The surface covered by the binder was formed mainly by two helices of an ACT domain-containing protein from Clostridia, together with their adjoining loops and the protein's N-terminus. It combined small hydrophobic and polar side chains with an exposed tyrosine and a cluster of glutamates. The binder was an antibody Fv, numbered here sequentially along each chain.

Target sequence: MAIKQLTVFIQNKKGSVASVTEILSKNNVNLRALSIAETQDFGILRIVVNDNQTAEKVLTENGYLIKNIDIVGVKIGDEPGQLTSALNVLDYAGINVEYLYAFMARTEKHAYVVLRVEENEEAECVLTNAGFKLITQADVDKL

Starting Fv: VH: QVQLVESGGGVVQPGGSLRLSCAASGFTFSRANMHWVRQVPGKGLEWVAIINDGGGIKYYADSVQGRFTISRDNSKKTLFLRMNSLRAEDTAVYYCAKFDYKSLTILYWGQGTLVTVSS VL: DIQMTQSPSTLSASVGDRVTITCRASQGVGSYLAWYQQKPGKAPKLLIYKASTLQSGVPSRFSGSGSGTEFTLTITSLQPEDFATYYCQQSYNITTFGQGTKVEIK

A model of the two together, with the target as the first chain:
């Protein structure tokens, strides 16, 4: 059960990320997780939000190019090595993790991460059969 | 060749305790996620518990939560199930089982060990 | 938990018959469903994984189909060794089994 990532293409210049987050804040969209990557030509802002519909609408209205993709969300326990264990079982199954990033919010006992893989259902199956709990879009909305 | 051999089954009174063992060979035990699955004679299969490769993640079926403890000793290639506060409904054949990363399901099972809870 | 419901619970058939067993999940499981055969006194044997992929060494008269919530195991020409109990299992999250289908001699 994948969750939604918005991929926002931004210019590599001062204030670009802040402008995106300001638009989301003004429209009551909560930012649950983010990551930025840069290419030679532009920046890629990856975000997970509580209201994808509103976020896509307001960012498009403000001239941003948006791409929706599905990503895998996983609940990581507080004990040492649990993230490593998740990555190891994916490796044992031959699943490449293209990138990952963490949610800003966590509980005292748990952290949440998202993973980009080629085949979401395969990765989900591997993780759940290793005892990890997955995150639904409903879970994202409630954080 | 993957082999799983359960032991430690027997007859026990209600409220009693038992510890099951599963000796593993033919694969890298320390990389494997391991399960216990049980079957009441003449009835269906019921998943009982999982432990991940390092032992840091453990989950239990609701029917055994708080009474059973799954554990492992990777140096001895052995999986364990400690069963406390046993009830008549815990009477079953208990299988040690290994998840297979290619089929993405349980492929390898032991022969099972019988636990009988009766007064 | 994802509930798995098999039908029928018992099926009487003759050698050579085509038999069909269905499995229904309470939630979508994609293609992550396995079929097992179990004979008395033996551990379950994997027949089919990922809904439709035949496990190595399993005869081609066995086939599986379906996705999401509805799945089918078919034996196209029942053989004497196929009289057994069959279980479906979802492996999308923590493993749950169907209650089983016993295939008996008519």
């Amino acid at each position: 059960m994948a969750i939604k990532q918005l991929t926002v293409f931004i210019q590599n210049k001062k204030g670009s990320v802040a402008s995106v987050t300001e638009i989301l804040s003004k429209n009551n969209v909560n930012l649950r997780a983010l990551s930025i990557a840069e290419t030679q030509d532009f920046g890629i802002l990856r975000i997970v939000v509580n209201d994808n519909q509103t976020a896509e609408k307001v960012l498009t209205e403000n001239g941003y190019l948006i791409k929706n993709i599905d990503i895998v969300g996983v609940k990581i326990g507080d004990e040492p090595g649990q993230l490593t264990s998740a990555l190891n079982v994916l490796d044992y199954a031959g699943i490449n993790v293209e990138y990952l990033y963490a949610f800003m919010a966590r509980t005292e006992k748990h952290a949440y991460v998202v993973l980009r893989v080629e085949e979401n259902e395969e990765a989900e199956c591997v993780l759940t059969n290793a005892g990890f709990k997955l995150i639904t879009q409903a879970d994202v909305d409630k954080l | 060749q993957v082999q799983l051999v359960e032991s430690g089954g027997g007859v026990v009174q209600p409220g009693g305790s038992l510890r099951l063992s599963c000796a593993a060979s033919g694969f890298t035990f320390s990389r494997a996620n391991m399960h216990w699955v049980r079957q009441v004679p003449g009835k269906g299969l019921e998943w009982v518990a999982i432990i991940n490769d390092g032992g840091g993640i453990k989950y239990y079926a609701d029917s055994v939560q708080g009474r059973f403890t799954i554990s492992r000793d990777n140096s001895k290639k052995t999986l364990f199930l400690r069963m406390n506060s046993l009830r008549a409904e815990d009477t079953a054949v208990y299988y040690c089982a290994k998840f297979d990363y290619k089929s993405l399901t349980i492929l390898y099972w032991g022969q099972g060990t019988l636990v009988t809870v009766s007064s | 938990d994802i509930q798995m419901t098999q039908s029928p619970s018992t099926l009487s058939a003759s050698v050579g018959d085509r038999v069909t067993i269905t499995c229904r999940a309470s939630q979508g499981v994609g293609s992550y469903l396995a079929w097992y055969q179990q004979k008395p006194g033996k551990a379950p044997k994997l027949l089919i994984y990922k809904a439709s992929t035949l496990q190595s060494g399993v005869p081609s008269r066995f086939s599986g189909s379906g996705s999401g919530t509805e799945f089918t195991l078919t034996i196209t020409s029942l053989q004497p060794e196929d009289f057994a109990t069959y279980y479906c299992q979802q492996s999308y999250n923590i493993t749950t089994f169907g209650q089983g289908t016993k295939v008996e001699i008519k």

All structures and changes in binding described here were computational predictions, not laboratory measurements. Each trial was made from, and compared with, the best design up to that point, called the template.

## Trial 1: Heavy-chain Y59R/Y101T, light-chain Y92S

Heavy-chain Y59R/Y101T with light-chain Y92S was predicted to be harmful. In the template, heavy-chain Y59 lay against target K133, and heavy-chain Y101 covered target V89, Y92 and A93. Light-chain Y92 formed hydrogen bonds with target M1, E124 and T128. The variant could not be placed reliably on the target, so its contacts were unknown. Loss of broad aromatic surfaces was a plausible cause, although no single mutation could be blamed.

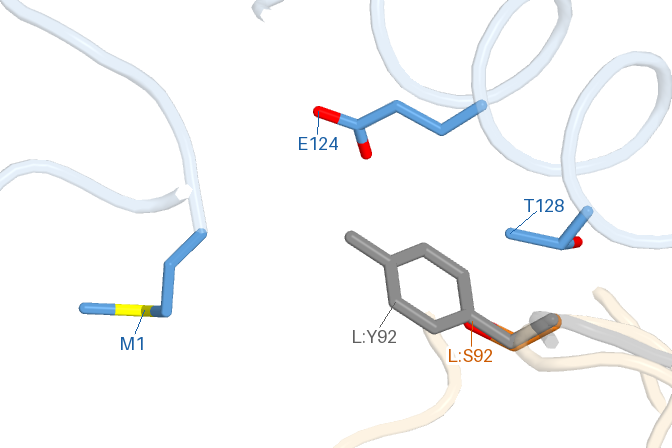
Light-chain Y92S, with the old side chain in gray, the new one in orange and target M1, E124 and T128 in blue. The close-ups each come from a single predicted structure, whose polar contacts are dashed; the discussion ignores those that don't recur across predictions.

## Trial 2: Light-chain Y32N

Light-chain Y32N was predicted to be harmless but brought no gain, and it was not retained. The tyrosine had rested on target E121, E122 and C125 and hydrogen-bonded to the E122 backbone, whereas the shorter asparagine reached only C125. New polar contacts may have compensated: the light-chain S31 backbone bonded to target E121, and light-chain K50 formed a salt bridge with target E122.

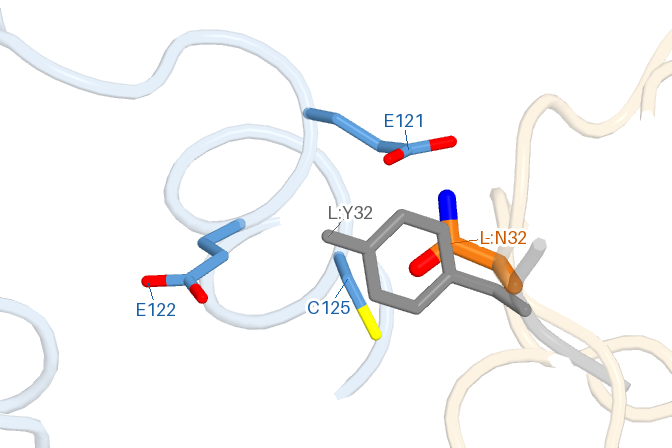
Light-chain Y32N beside target E121, E122 and C125.

## Trial 3: Heavy-chain N52S/D53H, light-chain I94G

Heavy-chain N52S/D53H with light-chain I94G ranked higher and became the template. Heavy-chain N52 and D53 had each hydrogen-bonded to target S85. The new serine only grazed target A130, but the histidine bonded to both the side chain and backbone of target S85 and laid its ring against target V89 and Y92.

Light-chain G94 made a backbone hydrogen bond to target T128, which the isoleucine had scarcely reached, perhaps because glycine let the loop approach more closely. Heavy-chain N33 also gained packing against target N129. This trial alone did not separate the contributions of the three mutations.

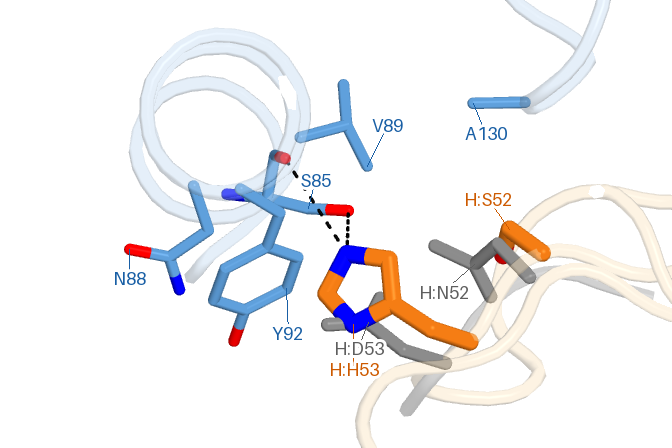
Heavy-chain N52S/D53H with target S85, N88, V89, Y92 and A130.

## Trial 4: Heavy-chain I57V

Heavy-chain I57V was computed to be favorable and was carried forward. Valine, smaller by one carbon, kept the isoleucine's contacts with target G131 and F132 but no longer reached Q82. Hydrogen bonds appeared between heavy-chain Y59 and target K133 and between the light-chain G94 backbone and target N129, while heavy-chain Y59 and L104 lost packing against target G131 and C125, respectively. The smaller side chain may have let the Fv settle into better hydrogen-bonding geometry.

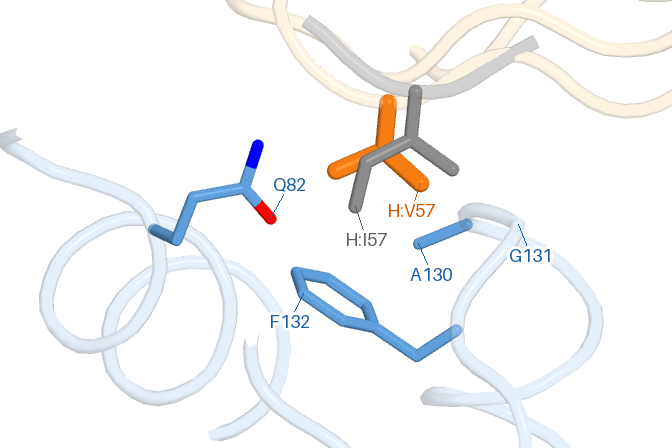
Heavy-chain I57V near target Q82, A130, G131 and F132.

## Trial 5: Heavy-chain H35Q/L104G, light-chain G30Q

The variant carrying heavy-chain H35Q/L104G and light-chain G30Q ranked far lower. Heavy-chain L104 had leaned on target E122, while heavy-chain H35 and light-chain G30 had only brushed target N129 and E121, respectively. No dependable arrangement of the new complex emerged. Removing the leucine may have loosened CDR-H3, or either glutamine may have disturbed neighboring structure, but the sparse original contacts did not explain so large a drop.

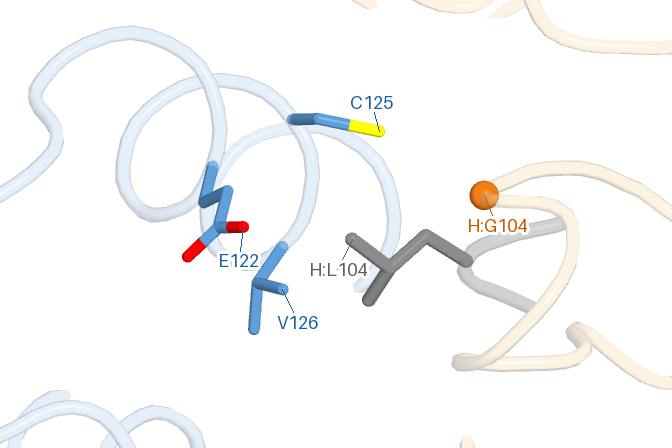
Heavy-chain L104G with target E122, C125 and V126.

## Trial 6: Heavy-chain H53D

The reversion heavy-chain H53D was computed to be neutral, and the template kept its histidine. Aspartate preserved a hydrogen bond to the target S85 side chain and contact with target Y92, but lost the backbone bond and the packing against target S85 and V89. Heavy-chain V57 gained contact with target Q82. The histidine's extra contacts thus seemed dispensable here, suggesting that the gain in trial 3 owed something to the accompanying mutations.

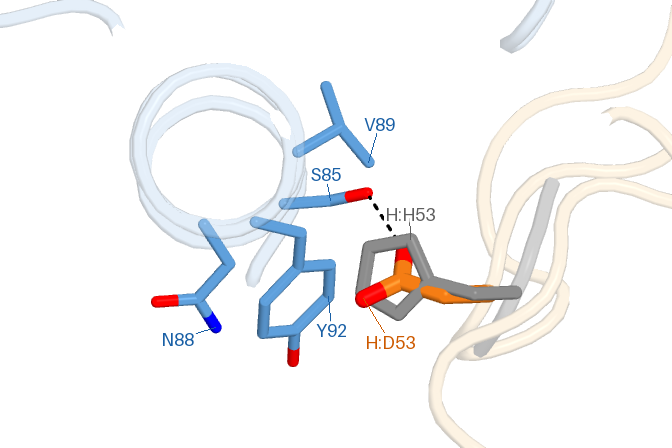
Heavy-chain H53D facing target S85, N88, V89 and Y92.

## Trial 7: Light-chain S91G

Light-chain S91G was computed to be unfavorable. Glycine kept the serine's backbone hydrogen bond to target N129, and heavy-chain V57 picked up target Q82. Farther along CDR-L3, however, light-chain G94 lost its backbone bonds to target T128 and N129, and light-chain T95 lost its bond to N129. The serine probably helped hold the loop in a shape that a second flexible glycine could not maintain.

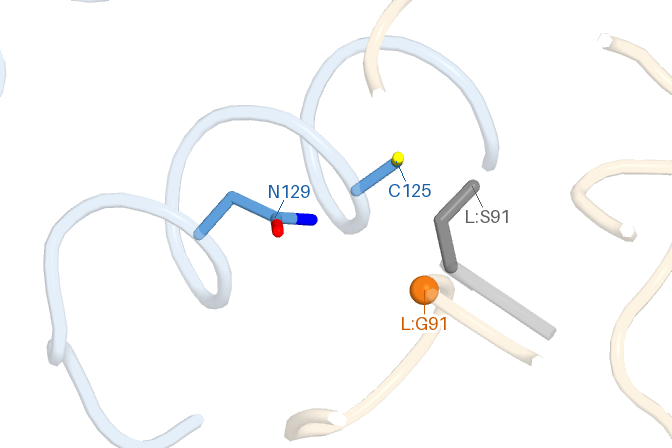
Light-chain S91G beside target C125 and N129.

## Trial 8: Heavy-chain L104I

Heavy-chain L104I ranked about level with the template and was not adopted. Isoleucine added target C125 to the leucine's contact with E122, heavy-chain F99 reached target V126, and light-chain Y92 reached target C125. In exchange, heavy-chain H53 and Y101 lost their packing against target V89, and heavy-chain N33 lost a hydrogen bond to the target N129 backbone. The gains and losses apparently canceled.

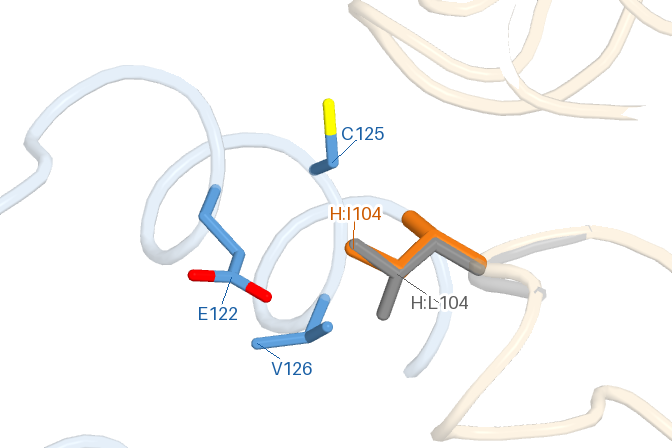
Heavy-chain L104I with target E122, C125 and V126.

## Trial 9: Heavy-chain G56N

Heavy-chain G56N was predicted to be helpful and entered the template. Glycine had offered only a backbone hydrogen bond to target Q82. Asparagine kept it and added bonds to the backbone of target P80 and G81 and to target S85. Heavy-chain H53 gave up its bond to the S85 side chain but met target N88, and heavy-chain V57 contacted target Q82. A short amide, able to both donate and accept hydrogen bonds, probably suited the exposed backbone where this target loop entered the helix.

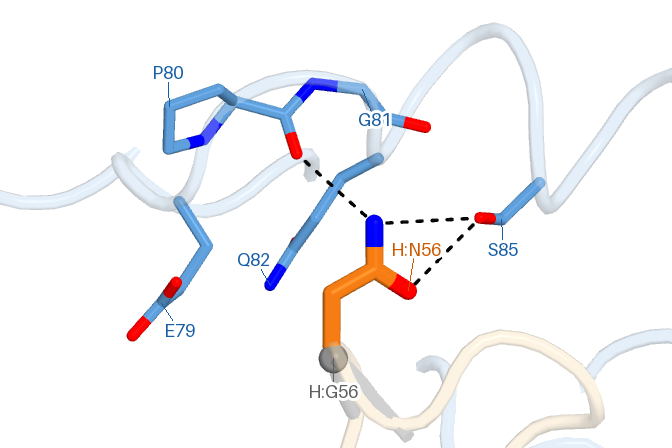
Heavy-chain G56N with target E79, P80, G81, Q82 and S85.

## Trial 10: Light-chain L33V

Light-chain L33V was predicted to be harmless, with no advantage to carry forward. Neither leucine nor valine made a persistent contact with the target, consistent with a conservative exchange outside the binding surface.

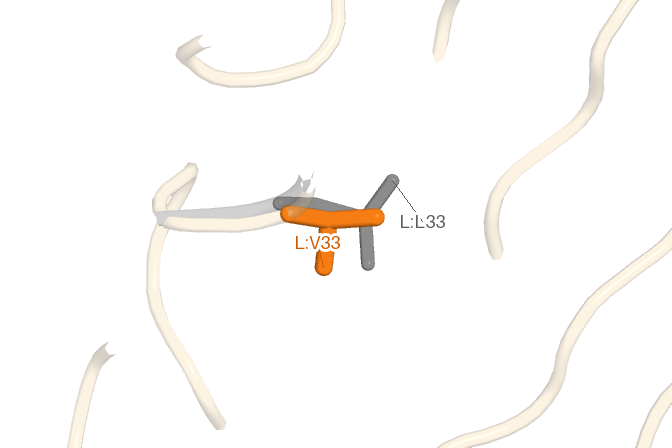
Light-chain L33V, with no target residue near enough to be drawn.

## Trial 11: Heavy-chain V57L

With heavy-chain V57L, the design ranked lower. Valine had touched target Q82, G131 and F132, of which leucine kept only F132. Neighboring heavy-chain N56 lost its bonds to the target P80 and G81 backbone, and heavy-chain H53 traded contact with target N88 for a hydrogen bond to S85. Since valine had also outranked isoleucine, this site appeared to favor a compact side chain.

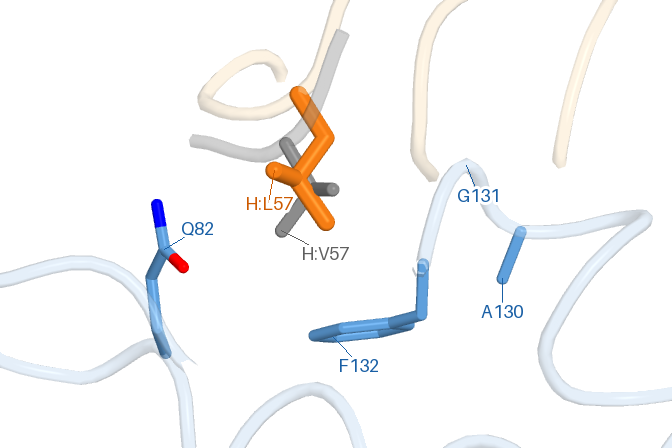
Heavy-chain V57L near target Q82, A130, G131 and F132.

## Trial 12: Light-chain N93I

Light-chain N93I left the ranking essentially unchanged, so the asparagine stayed. Isoleucine maintained the contact with target M1 and extended it to T128, but this added packing brought no predicted benefit.

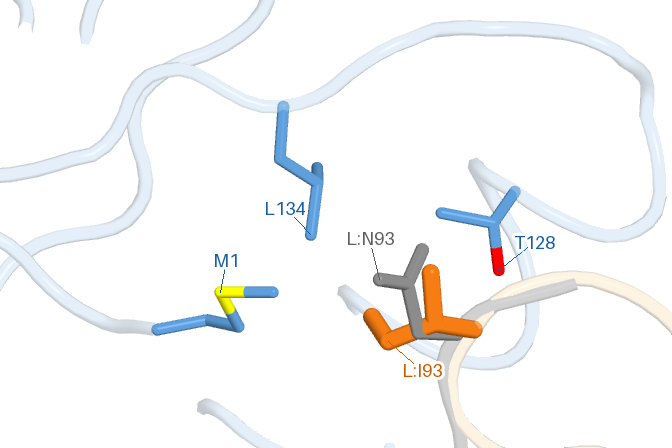
Light-chain N93I beside target M1, T128 and L134.

## Trial 13: Heavy-chain K58Q, light-chain Y32N/N93R

Heavy-chain K58Q combined with light-chain Y32N/N93R was predicted to be harmful. The heavy-chain mutation removed only a glancing contact with target G131. Light-chain N32 again kept target C125 while losing E121 and E122, this time without the new polar contacts of trial 2. Light-chain R93 merely skimmed target M1, T128 and L134, where asparagine had sat against M1, and light-chain G94 lost its bond to target N129. Because Y32N alone had been neutral in an earlier template, the decline could not be assigned to it.

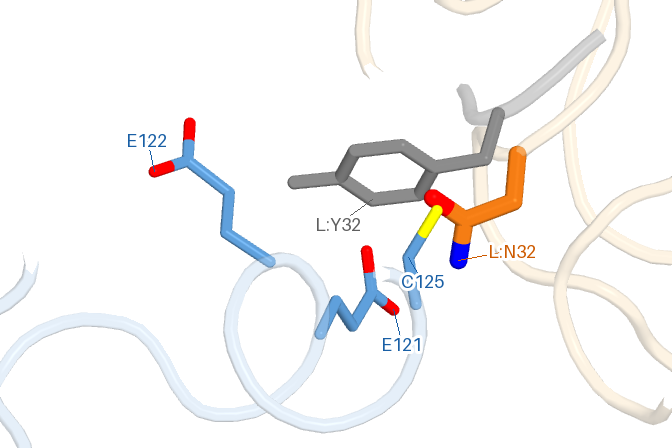
Light-chain Y32N with target E121, E122 and C125.

## Trial 14: Heavy-chain R31F/N33F/H53V

Heavy-chain R31F/N33F/H53V was computed to be strongly unfavorable. In the template, heavy-chain R31 lay against target Y92, and heavy-chain H53 spanned target S85, N88, V89 and Y92. Heavy-chain N33 fitted against target N129 and A130 and bonded to the N129 backbone. The variant's position on the target was too uncertain to assign contacts. Phenylalanine could not have supplied the asparagine's hydrogen bond and may have been too bulky, but the other mutations could also have contributed.

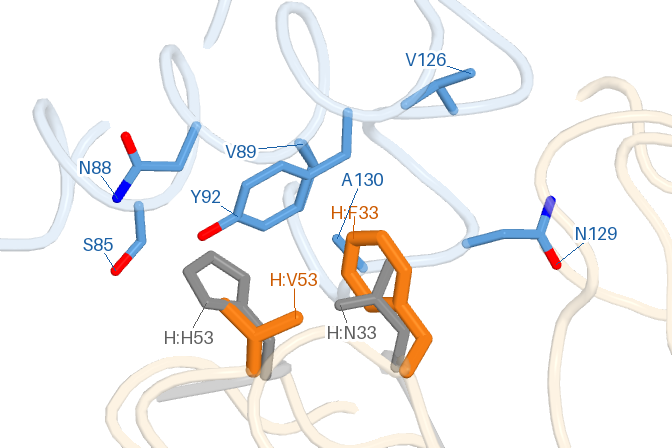
Heavy-chain N33F/H53V, laid onto the template's pose, with target S85, N88, V89, Y92, V126, N129 and A130.

## Final design and interface preferences

The best design, from trial 9, carried heavy-chain N52S/D53H/G56N/I57V and light-chain I94G. It ranked far higher than the starting Fv, and its interface was predicted with confidence.

Final Fv: VH: QVQLVESGGGVVQPGGSLRLSCAASGFTFSRANMHWVRQVPGKGLEWVAIISHGGNVKYYADSVQGRFTISRDNSKKTLFLRMNSLRAEDTAVYYCAKFDYKSLTILYWGQGTLVTVSS VL: DIQMTQSPSTLSASVGDRVTITCRASQGVGSYLAWYQQKPGKAPKLLIYKASTLQSGVPSRFSGSGSGTEFTLTITSLQPEDFATYYCQQSYNGTTFGQGTKVEIK

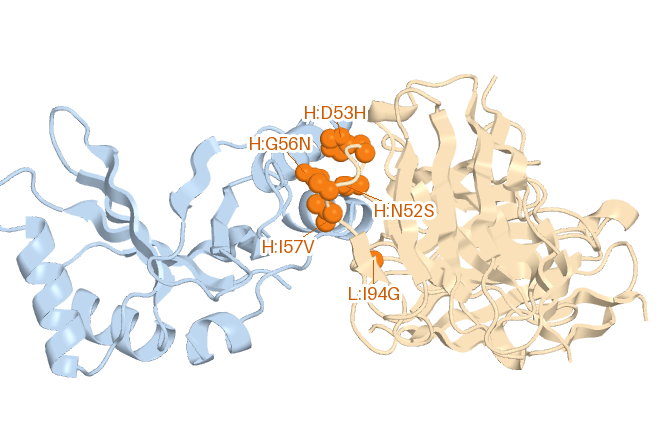
The final complex, with the target in pale blue, the binder in pale orange and side chains that differ from the start as orange spheres.

The predictions favored hydrogen bonding at two sites. At target P80 to S85, they preferred asparagine at heavy-chain position 56 beside a compact valine at 57. At target T128 and N129, they preferred a CDR-L3 with light-chain S91, G94 and T95, joined in the best design by a small polar residue at heavy-chain 33 and hydrophobic heavy-chain I50 and F99.

Tyrosines supplied much of the surrounding contact: heavy-chain Y101 on target V89, Y92 and A93, heavy-chain Y59 on target K133, and light-chain Y92 on target M1 and E124, although none was tested alone. Heavy-chain positions 53 and 104 and light-chain positions 32, 33 and 93 each tolerated the single mutation tried. The predictions argued against leucine at heavy-chain 57 and glycine at light-chain 91, and against the combinations that removed several tyrosines, placed glycine at heavy-chain 104, or made heavy-chain 31, 33 and 53 all hydrophobic.